# Side chain by side chain: a minibinder for LolA

A lone tryptophan sits on a strand of the target site, in the company of greasy side chains, threonines and several acidic residues. It belongs to LolA from Pseudomonadota, the carrier that ferries lipoproteins to the outer membrane.

Target sequence: MNRRFALLGLSALVLAPAAYAQQATPVVLEGADRAEGLALANRSLNAVQRLQGRFIQSSPGGARASGMFYMQRPGRLRFQYDPPATLLIVADGSVVAMRDTELRTTERTPIRSTPLNLILGQTINLERDARVLRVSRAGPWLMITARDRSGQTDGQITLQFQGPNAELRSWDVIDATGARTRITLSDITQPASFDRSLFRLEDVVAPSRR

Starting minibinder, 78 residues: MKLRELIRLLDRIKKGNSSFFQRMKRRAERSKDYEKELRRLKEFGRKFVKTFEVPPGFVFYPKKKLREVRKLARMVEQ

Computed backbone of the complex, before any changes:
């Protein structure tokens, strides 16, 4: 399932790489070049404590969603989707809560059990925190593909960093069926502080009385 | 599609996480209007399946859960 369905990414390569293939073909890095790419990514992720901006989510079948994101290391995140989407994602430092306000459902997961652990940790080391499958470059892009170190999940994530300082710009998650979802960040700023309520789980969790 | 099969599948996937679903399930089990409750549960199921299309790219879903969601998607399509 995994490699064959993920490698139906040959179909995704046909859809996505047409523009990239004309500009740059990814090169898999090995040895010292691989280590250097990972070190650069680790430094870039560890250099910033707070980020906010906008995101666009692109899903299979052409579905799109967008919204505001807020990230504060360690472990805090808010993805606030624009209408008509009804989803709110909040991580409070240890737990991620994903609430759908239309369905009145809340799913909770430890951060350590999600790919978020790779980008929200207090001290980020991608090789320690994941099984890194591949480090690649294409033009100004550095891409790191990883999966859960434990092997208990079948998905993988590709983090995509841009420029000489390897700034995180997007990532792809490929699930067990080979379906790809991309998050792209824009309008990124580094605020001096956040209102604590941004990361409060009580704004997401529906009490049993509701 | 059979109403009881749909309830069983949703209950398996959604167990314990929604008092709204539990109330919907109880109403369906007591209702005299089979077709109305089937339509309501199919609508809930369709919306529920959509949450797996929209989730942020932060969550790896277990293979078993994805298989159950795909089964649900097929059931609510009919």
């Amino acid at each position: 399932m995994n490699r064959r369905f993920a490698l139906l990414g040959l179909s995704a390569l046909v859809l996505a790489p047409a523009a990239y293939a004309q500009q740059a073909t990814p090169v898999v890095l090995e040895g010292a070049d691989r280590a250097e790419g990972l070190a650069l990514a680790n430094r870039s992720l560890n250099a910033v404590q707070r980020l906010q901006g906008r995101f666009i989510q692109s899903s299979p079948g052409g579905a799109r969603a967008s919204g505001m994101f807020y990230m504060q290391r360690p472990g805090r995140l808010r993805f606030q989707y624009d209408p008509p989407a009804t989803l709110l994602i909040v991580a409070d430092g240890s737990v991620v809560a994903m609430r759908d306000t239309e369905l009145r459902t809340t799913e909770r997961t430890p951060i350590r059990s999600t790919p978020l652990n790779l980008i929200l940790g207090q001290t980020i080391n991608l090789e320690r925190d994941a099984r890194v499958l591949r480090v690649s470059r294409a033009g100004p892009w550095l891409m790191i593909t990883a999966r859960d170190r434990s092997g208990q999940t079948d998905g993988q994530i590709t983090l995509q960093f841009q420029g000489p300082n390897a700034e995180l710009r997007s990532w792809d998650v490929i699930d067990a069926t080979g379906a790809r979802t991309r998050i792209t960040l824009s309008d990124i700023t580094q605020p001096a502080s956040f209102d604590r309520s941004l990361f409060r789980l009580e704004d997401v969790v529906a009490p049993s009385r509701r | 599609m059979k109403l009881r099969e749909l309830i069983r599948l949703l209950d398996r996937i959604k167990k314990g996480n929604s008092s709204f679903f539990q109330r919907m399930k109880r109403r369906a089990e007591r209702s005299k209007d089979y077709e109305k409750e089937l339509r309501r549960l199919k609508e809930f199921g369709r919306k529920f399946v959509k949450t797996f299309e929209v989730p942020p790219g932060f969550v790896f879903y277990p293979k078993k859960k994805l298989r159950e969601v795909r089964k649900l998607a097929r059931m609510v399509e009919q």

Every structure and every effect on binding described here was computed, and none was measured. Each variant was compared with the parent sequence, meaning the best design up to that point.

## Trial 1: F60Y

The starting binder could not be placed reliably on LolA, so its loop residue F60 had no assignable partners. Tyrosine was predicted to be neutral. Placement remained uncertain, and the parent sequence was kept.

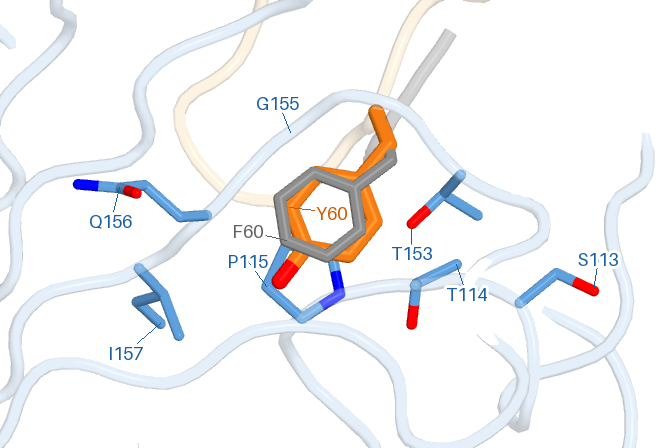
F60Y near target P115, T153 and I157, with the old side chain in gray, the new one in orange and target residues in blue. Each close-up shows one of several predicted models, with close polar atoms joined by dashes; some don't hold up in repeat predictions, and the text doesn't count them.

## Trial 2: Y61N

The neighboring binder residue, Y61, also without defined contacts, became asparagine. This variant was less likely to bind, by the model, and was dropped. There was no trustworthy structure to explain why.

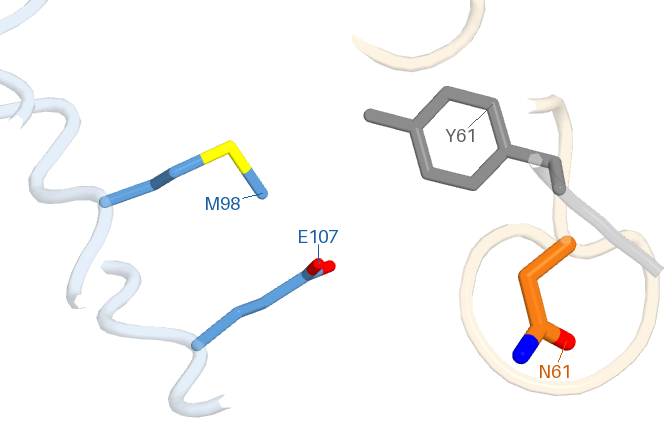
Y61N with target M98 and E107.

## Trial 3: R23E/F52D

Acids replaced binder R23 in helix 2 and F52 in helix 3, neither of which had known partners. The pair was predicted to be deleterious and was discarded. Extra negative charge may suit this acidic site poorly, but the complex was still too uncertain to tell.

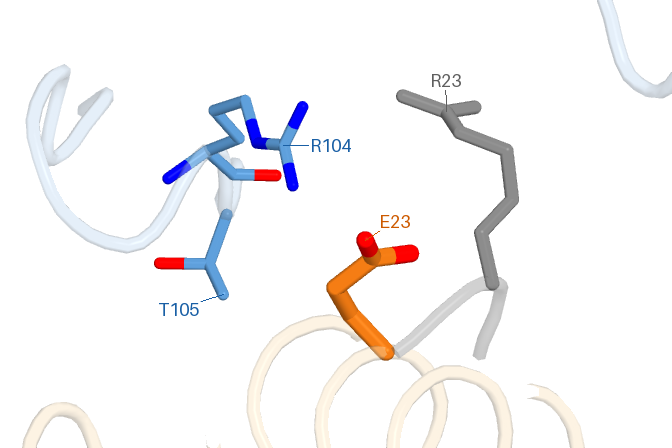
R23E near target R104 and T105, with the old binder laid onto the new pose.

## Trial 4: F20L/P55M

Binder F20 in helix 2 and P55 in helix 3, both lacking reliable contacts, changed together. The result was predicted to bind more tightly and became the parent sequence.

The binder now had a defined position, with L20 against target L103 and R104, and M55 against target L87 and M98. Methionine's flexible, nonpolar chain plausibly suited that strand surface, though neither mutation was tested alone.

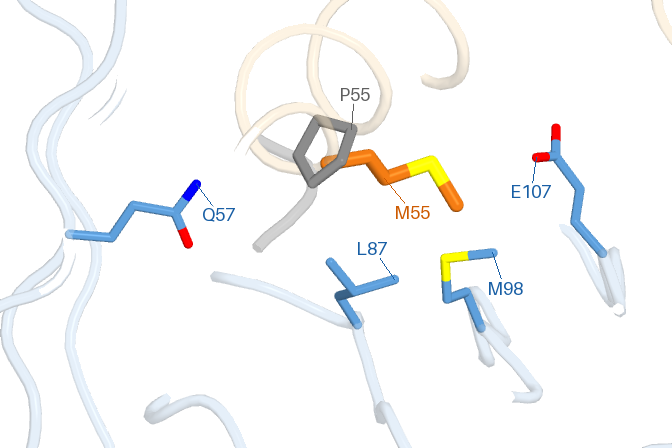
P55M among target Q57, L87, M98 and E107.

## Trial 5: P56K

In binder helix 3, P56 only grazed target V173 and T181. Lysine here was expected to enhance affinity greatly, and it was carried forward.

K56 formed a salt bridge with target D175. Binder M55 also reached target E107 and binder F60 reached I157, while contacts with target S59 and T177 disappeared. The charge pair probably helped, and removing proline may have freed the backbone to settle.

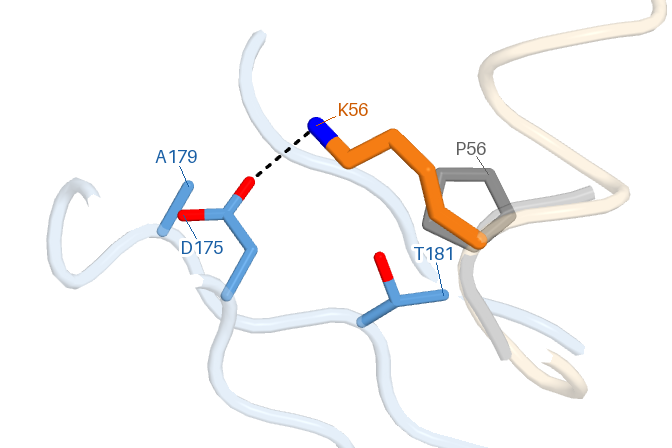
P56K with target D175, A179 and T181.

## Trial 6: L66K

Binder L66, in helix 4, rested against target D175 and A176. Replacing it with lysine was predicted to be strongly deleterious, so leucine stayed.

K66 paired with target D154, while binder Y61 lost its hydrogen bond to target E107. The new salt bridge apparently could not replace leucine's nonpolar packing. A nearby acid does not guarantee that lysine will fit.

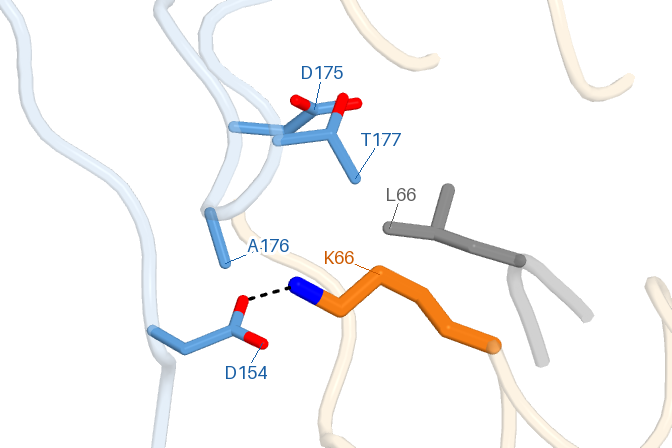
L66K beside target D154, D175 and A176.

## Trial 7: F60S

In the parent sequence, the binder's F60 ring nestled among target P115, T153, G155, Q156, I157 and V173. With serine there, the design was predicted to bind more weakly and was set aside.

S60 touched only P115, and the hydrogen bond from binder Y61 to target E107 was lost. So small a side chain likely left the pocket unfilled.

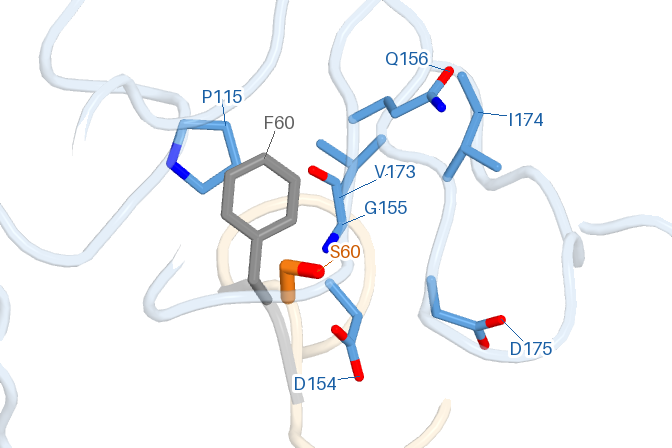
F60S with target P115, G155, Q156 and V173.

## Trial 8: F60Y

Tyrosine was tried again at binder F60, now seated between target P115, V173 and their neighbors. The mutation was predicted to be harmless, but offered no gain and was not kept.

Y60 preserved most of the packing, adding target T114 and losing I157. Either aromatic ring seemed able to fill the space.

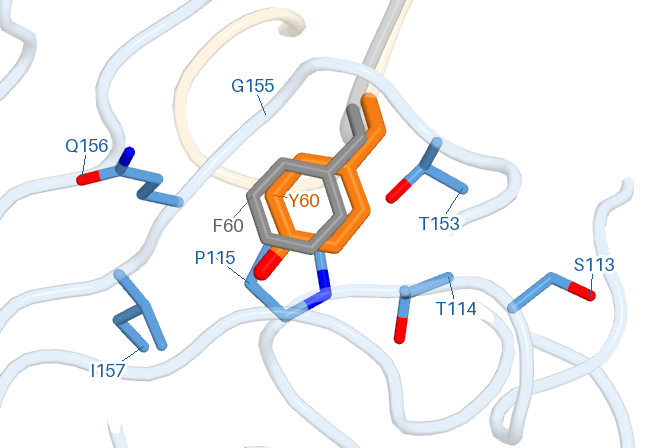
F60Y among target T114, P115, T153 and I157.

## Trial 9: F60R/R70F

Arginine replaced the binder's pocket-filling F60, and phenylalanine replaced R70, which brushed target T177 from helix 4. Together they were expected to reduce affinity, and the parent sequence stood.

R60 lay against target P115, D148 and T153 but missed the rest of the pocket. F70 found no lasting partner, although binder K63 gained packing with target D154. Losing the ring at position 60 would fit the serine result, but R70F may have contributed.

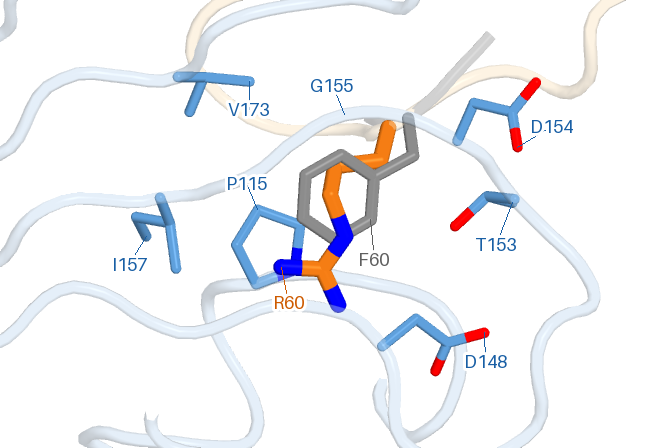
F60R near target P115, D148 and T153.

## Trial 10: F44M/K47H

Binder F44 and K47, in helix 3, both touched target L103, and K47 also made a salt bridge with target E102. The double mutation was predicted to be harmful and was rejected.

M44 still met L103, while H47 traded the salt bridge for hydrogen bonds to target T86 and D100. Elsewhere, packing with target R104, T105 and I157 was lost and packing with T177 gained. The new contacts may have been worth less than the old, though the two mutations' effects could not be separated.

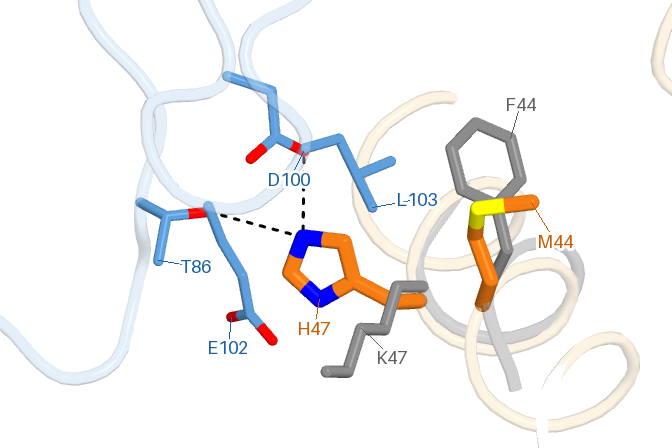
F44M/K47H with target T86, D100, E102 and L103.

## Trial 11: V54L

Binder V54, in helix 3, contacted target Q57, Y81 and L87, with a backbone hydrogen bond to Q57. Leucine was predicted to be beneficial and joined the parent sequence.

L54 kept those contacts and extended to target A65. Binder F58 gained packing against the target's tryptophan, W171, and binder L66 regained target T177. The longer side chain probably filled spare room.

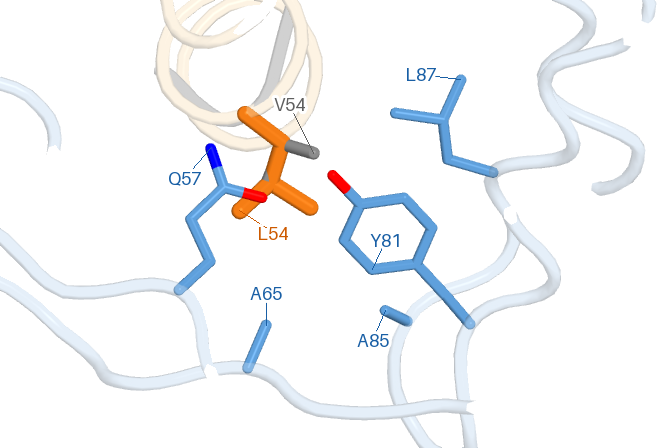
V54L among target Q57, A65, Y81 and L87.

## Trial 12: L54T

Next, binder L54, spanning target Q57, A65, Y81 and L87, became threonine. By the model, this design was less likely to bind, and leucine was retained.

The backbone hydrogen bond survived, but packing with Q57 and A65 did not. Threonine was presumably too short and polar for this patch.

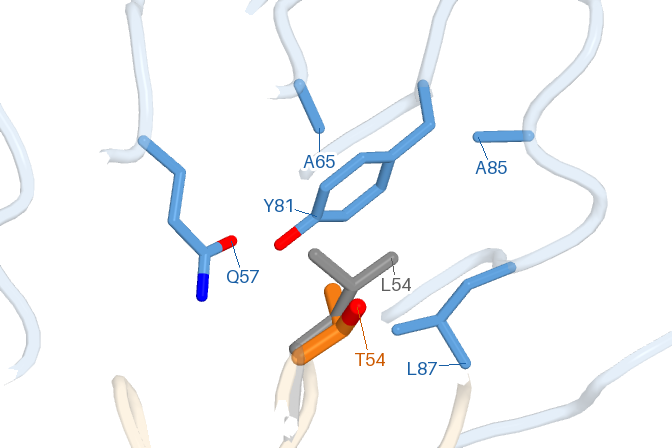
L54T with target Q57, A65, Y81 and L87.

## Trial 13: S19E/G57K

Binder S19, in helix 2, lightly touched target R104, while binder G57, in helix 3, made a backbone hydrogen bond to target W171. With glutamate and lysine in their places, the design was predicted to bind far more weakly and was dropped.

E19 remained marginal. K57 pressed against target Q57 and T181 and lost the hydrogen bond. Binder F58 came away from target W171 and I183, and binder F60 from I157. Crowding at the former glycine was the likeliest cause, although it was not isolated.

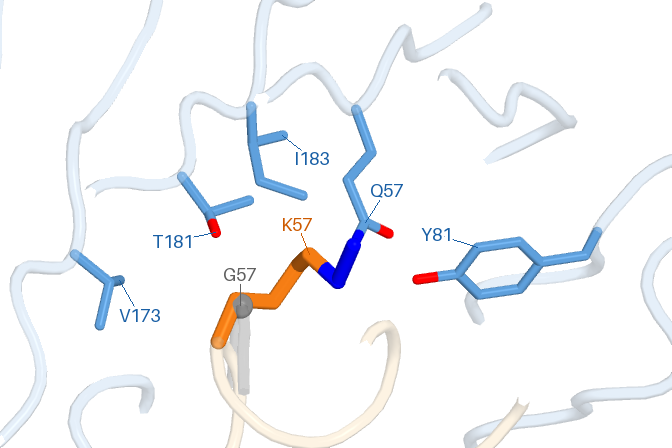
Binder G57K near target Q57, T181 and I183.

## Trial 14: L54Y/K63Q

This trial changed binder L54, on the patch around target Y81, and binder K63 in helix 4, which touched target A176 and formed a salt bridge with D154. The combination was predicted to be neutral and was not adopted.

Y54 spread onto target A63 and A85, while Q63 kept A176 but lost the charge pair. Both mutations may have been tolerated, or a gain may have offset a loss.

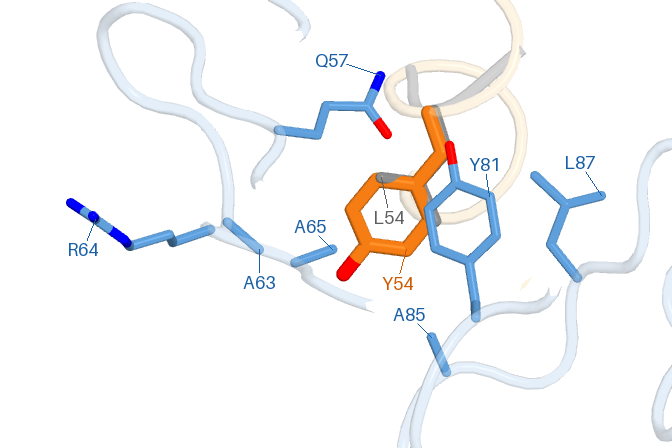
L54Y among target A63, A65, Y81 and A85.

## Trial 15: N17S/L66I

Binder loop residue N17 shared a backbone hydrogen bond with target T106, and binder L66 lay along target D175, A176 and T177. Serine and isoleucine were expected to leave affinity about unchanged, so the parent sequence remained.

S17 made only glancing contacts and I66 kept just D175, but binder R70 gained a hydrogen bond and packing with T177. That may have compensated, and isoleucine, unlike lysine, preserved the position's nonpolar character.

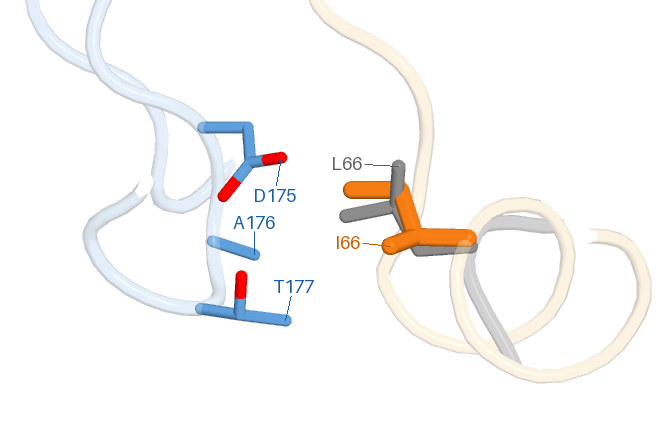
L66I beside target D175, A176 and T177.

## Trial 16: K14M/E53K

Binder K14, in helix 1, leaned on target T105, and binder E53, in helix 3, skimmed target Q57 and T181. Mutating both was predicted to be helpful, and both changes were kept.

Neither new side chain made much contact, although binder S19 gained a backbone hydrogen bond with target R104. The direct contacts did not explain the improvement.

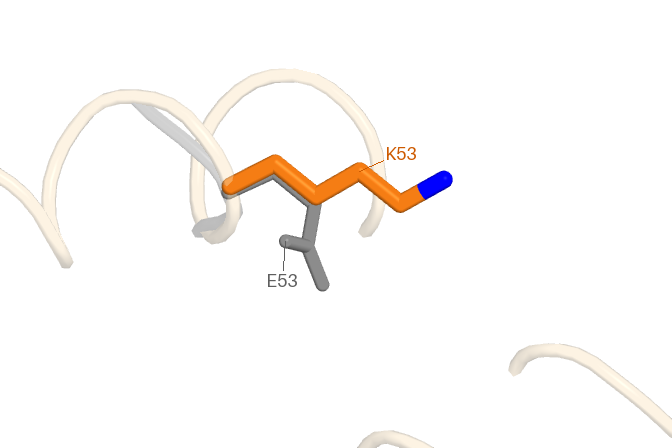
E53K, with no target residue close enough to draw.

## Trial 17: Y61E

Binder Y61 lay against target E107 and hydrogen-bonded to it. Glutamate was predicted to be neutral here, and tyrosine stayed.

E61 put a negative charge near E107, but binder K65 formed a salt bridge with that same target residue, perhaps offsetting the repulsion. Binder L66 also slipped off target T177.

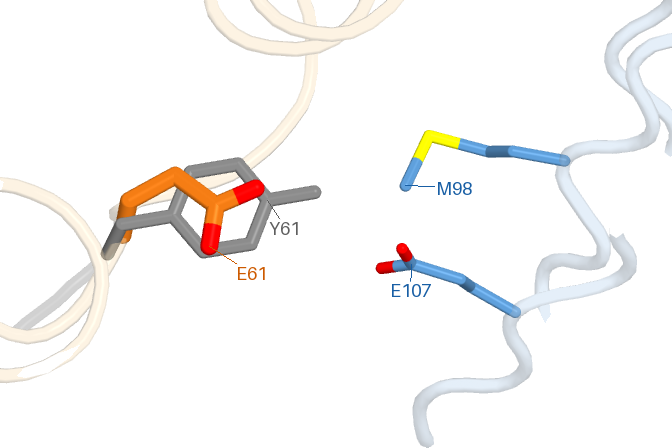
Y61E with target M98 and E107.

## The resulting design: K14M/F20L/E53K/V54L/P55M/P56K

The best design came from trial 16. It had a confidently modelled interface and was predicted to bind far more tightly than the start.

Final sequence: MKLRELIRLLDRIMKGNSSLFQRMKRRAERSKDYEKELRRLKEFGRKFVKTFKLMKGFVFYPKKKLREVRKLARMVEQ

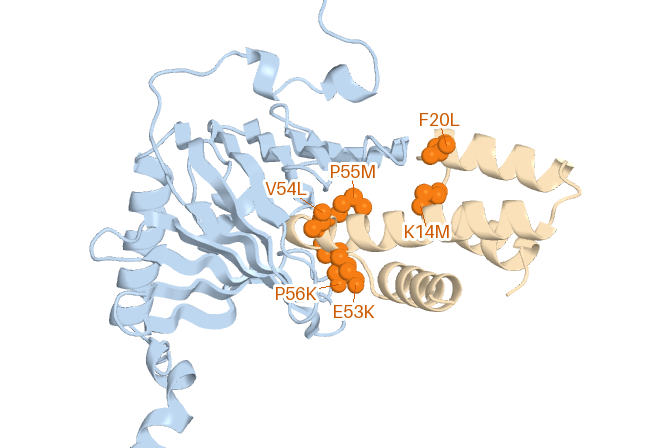
The final complex, with LolA in pale blue, the binder in pale orange and side chains that differ from the start as orange spheres.

## What LolA wants from a binder

The predictions favored an interface built around binder positions 54 to 60. Leucine at 54 and methionine at 55 covered the strand surface around target L87, and lysine at 56 paired with target D175. Glycine at 57 appeared to leave room for binder F58 to meet target F79, I89, L116, W171 and I183. Position 60 preferred an aromatic ring beside target P115.

Around that core, the favored design set binder L20, F44 and F48 against target L103, paired binder K47 and K63 with target E102 and D154, and kept a nonpolar residue at 66.

The predictions argued against a short polar residue at 54, serine at 60 and lysine at 66. Paired mutations also cast doubt on bulk at 57, arginine at 60 and giving up the salt bridge at 47. Lysine was favored where it added a charge pair in place of a marginal contact, and disfavored where it appeared to disturb established packing.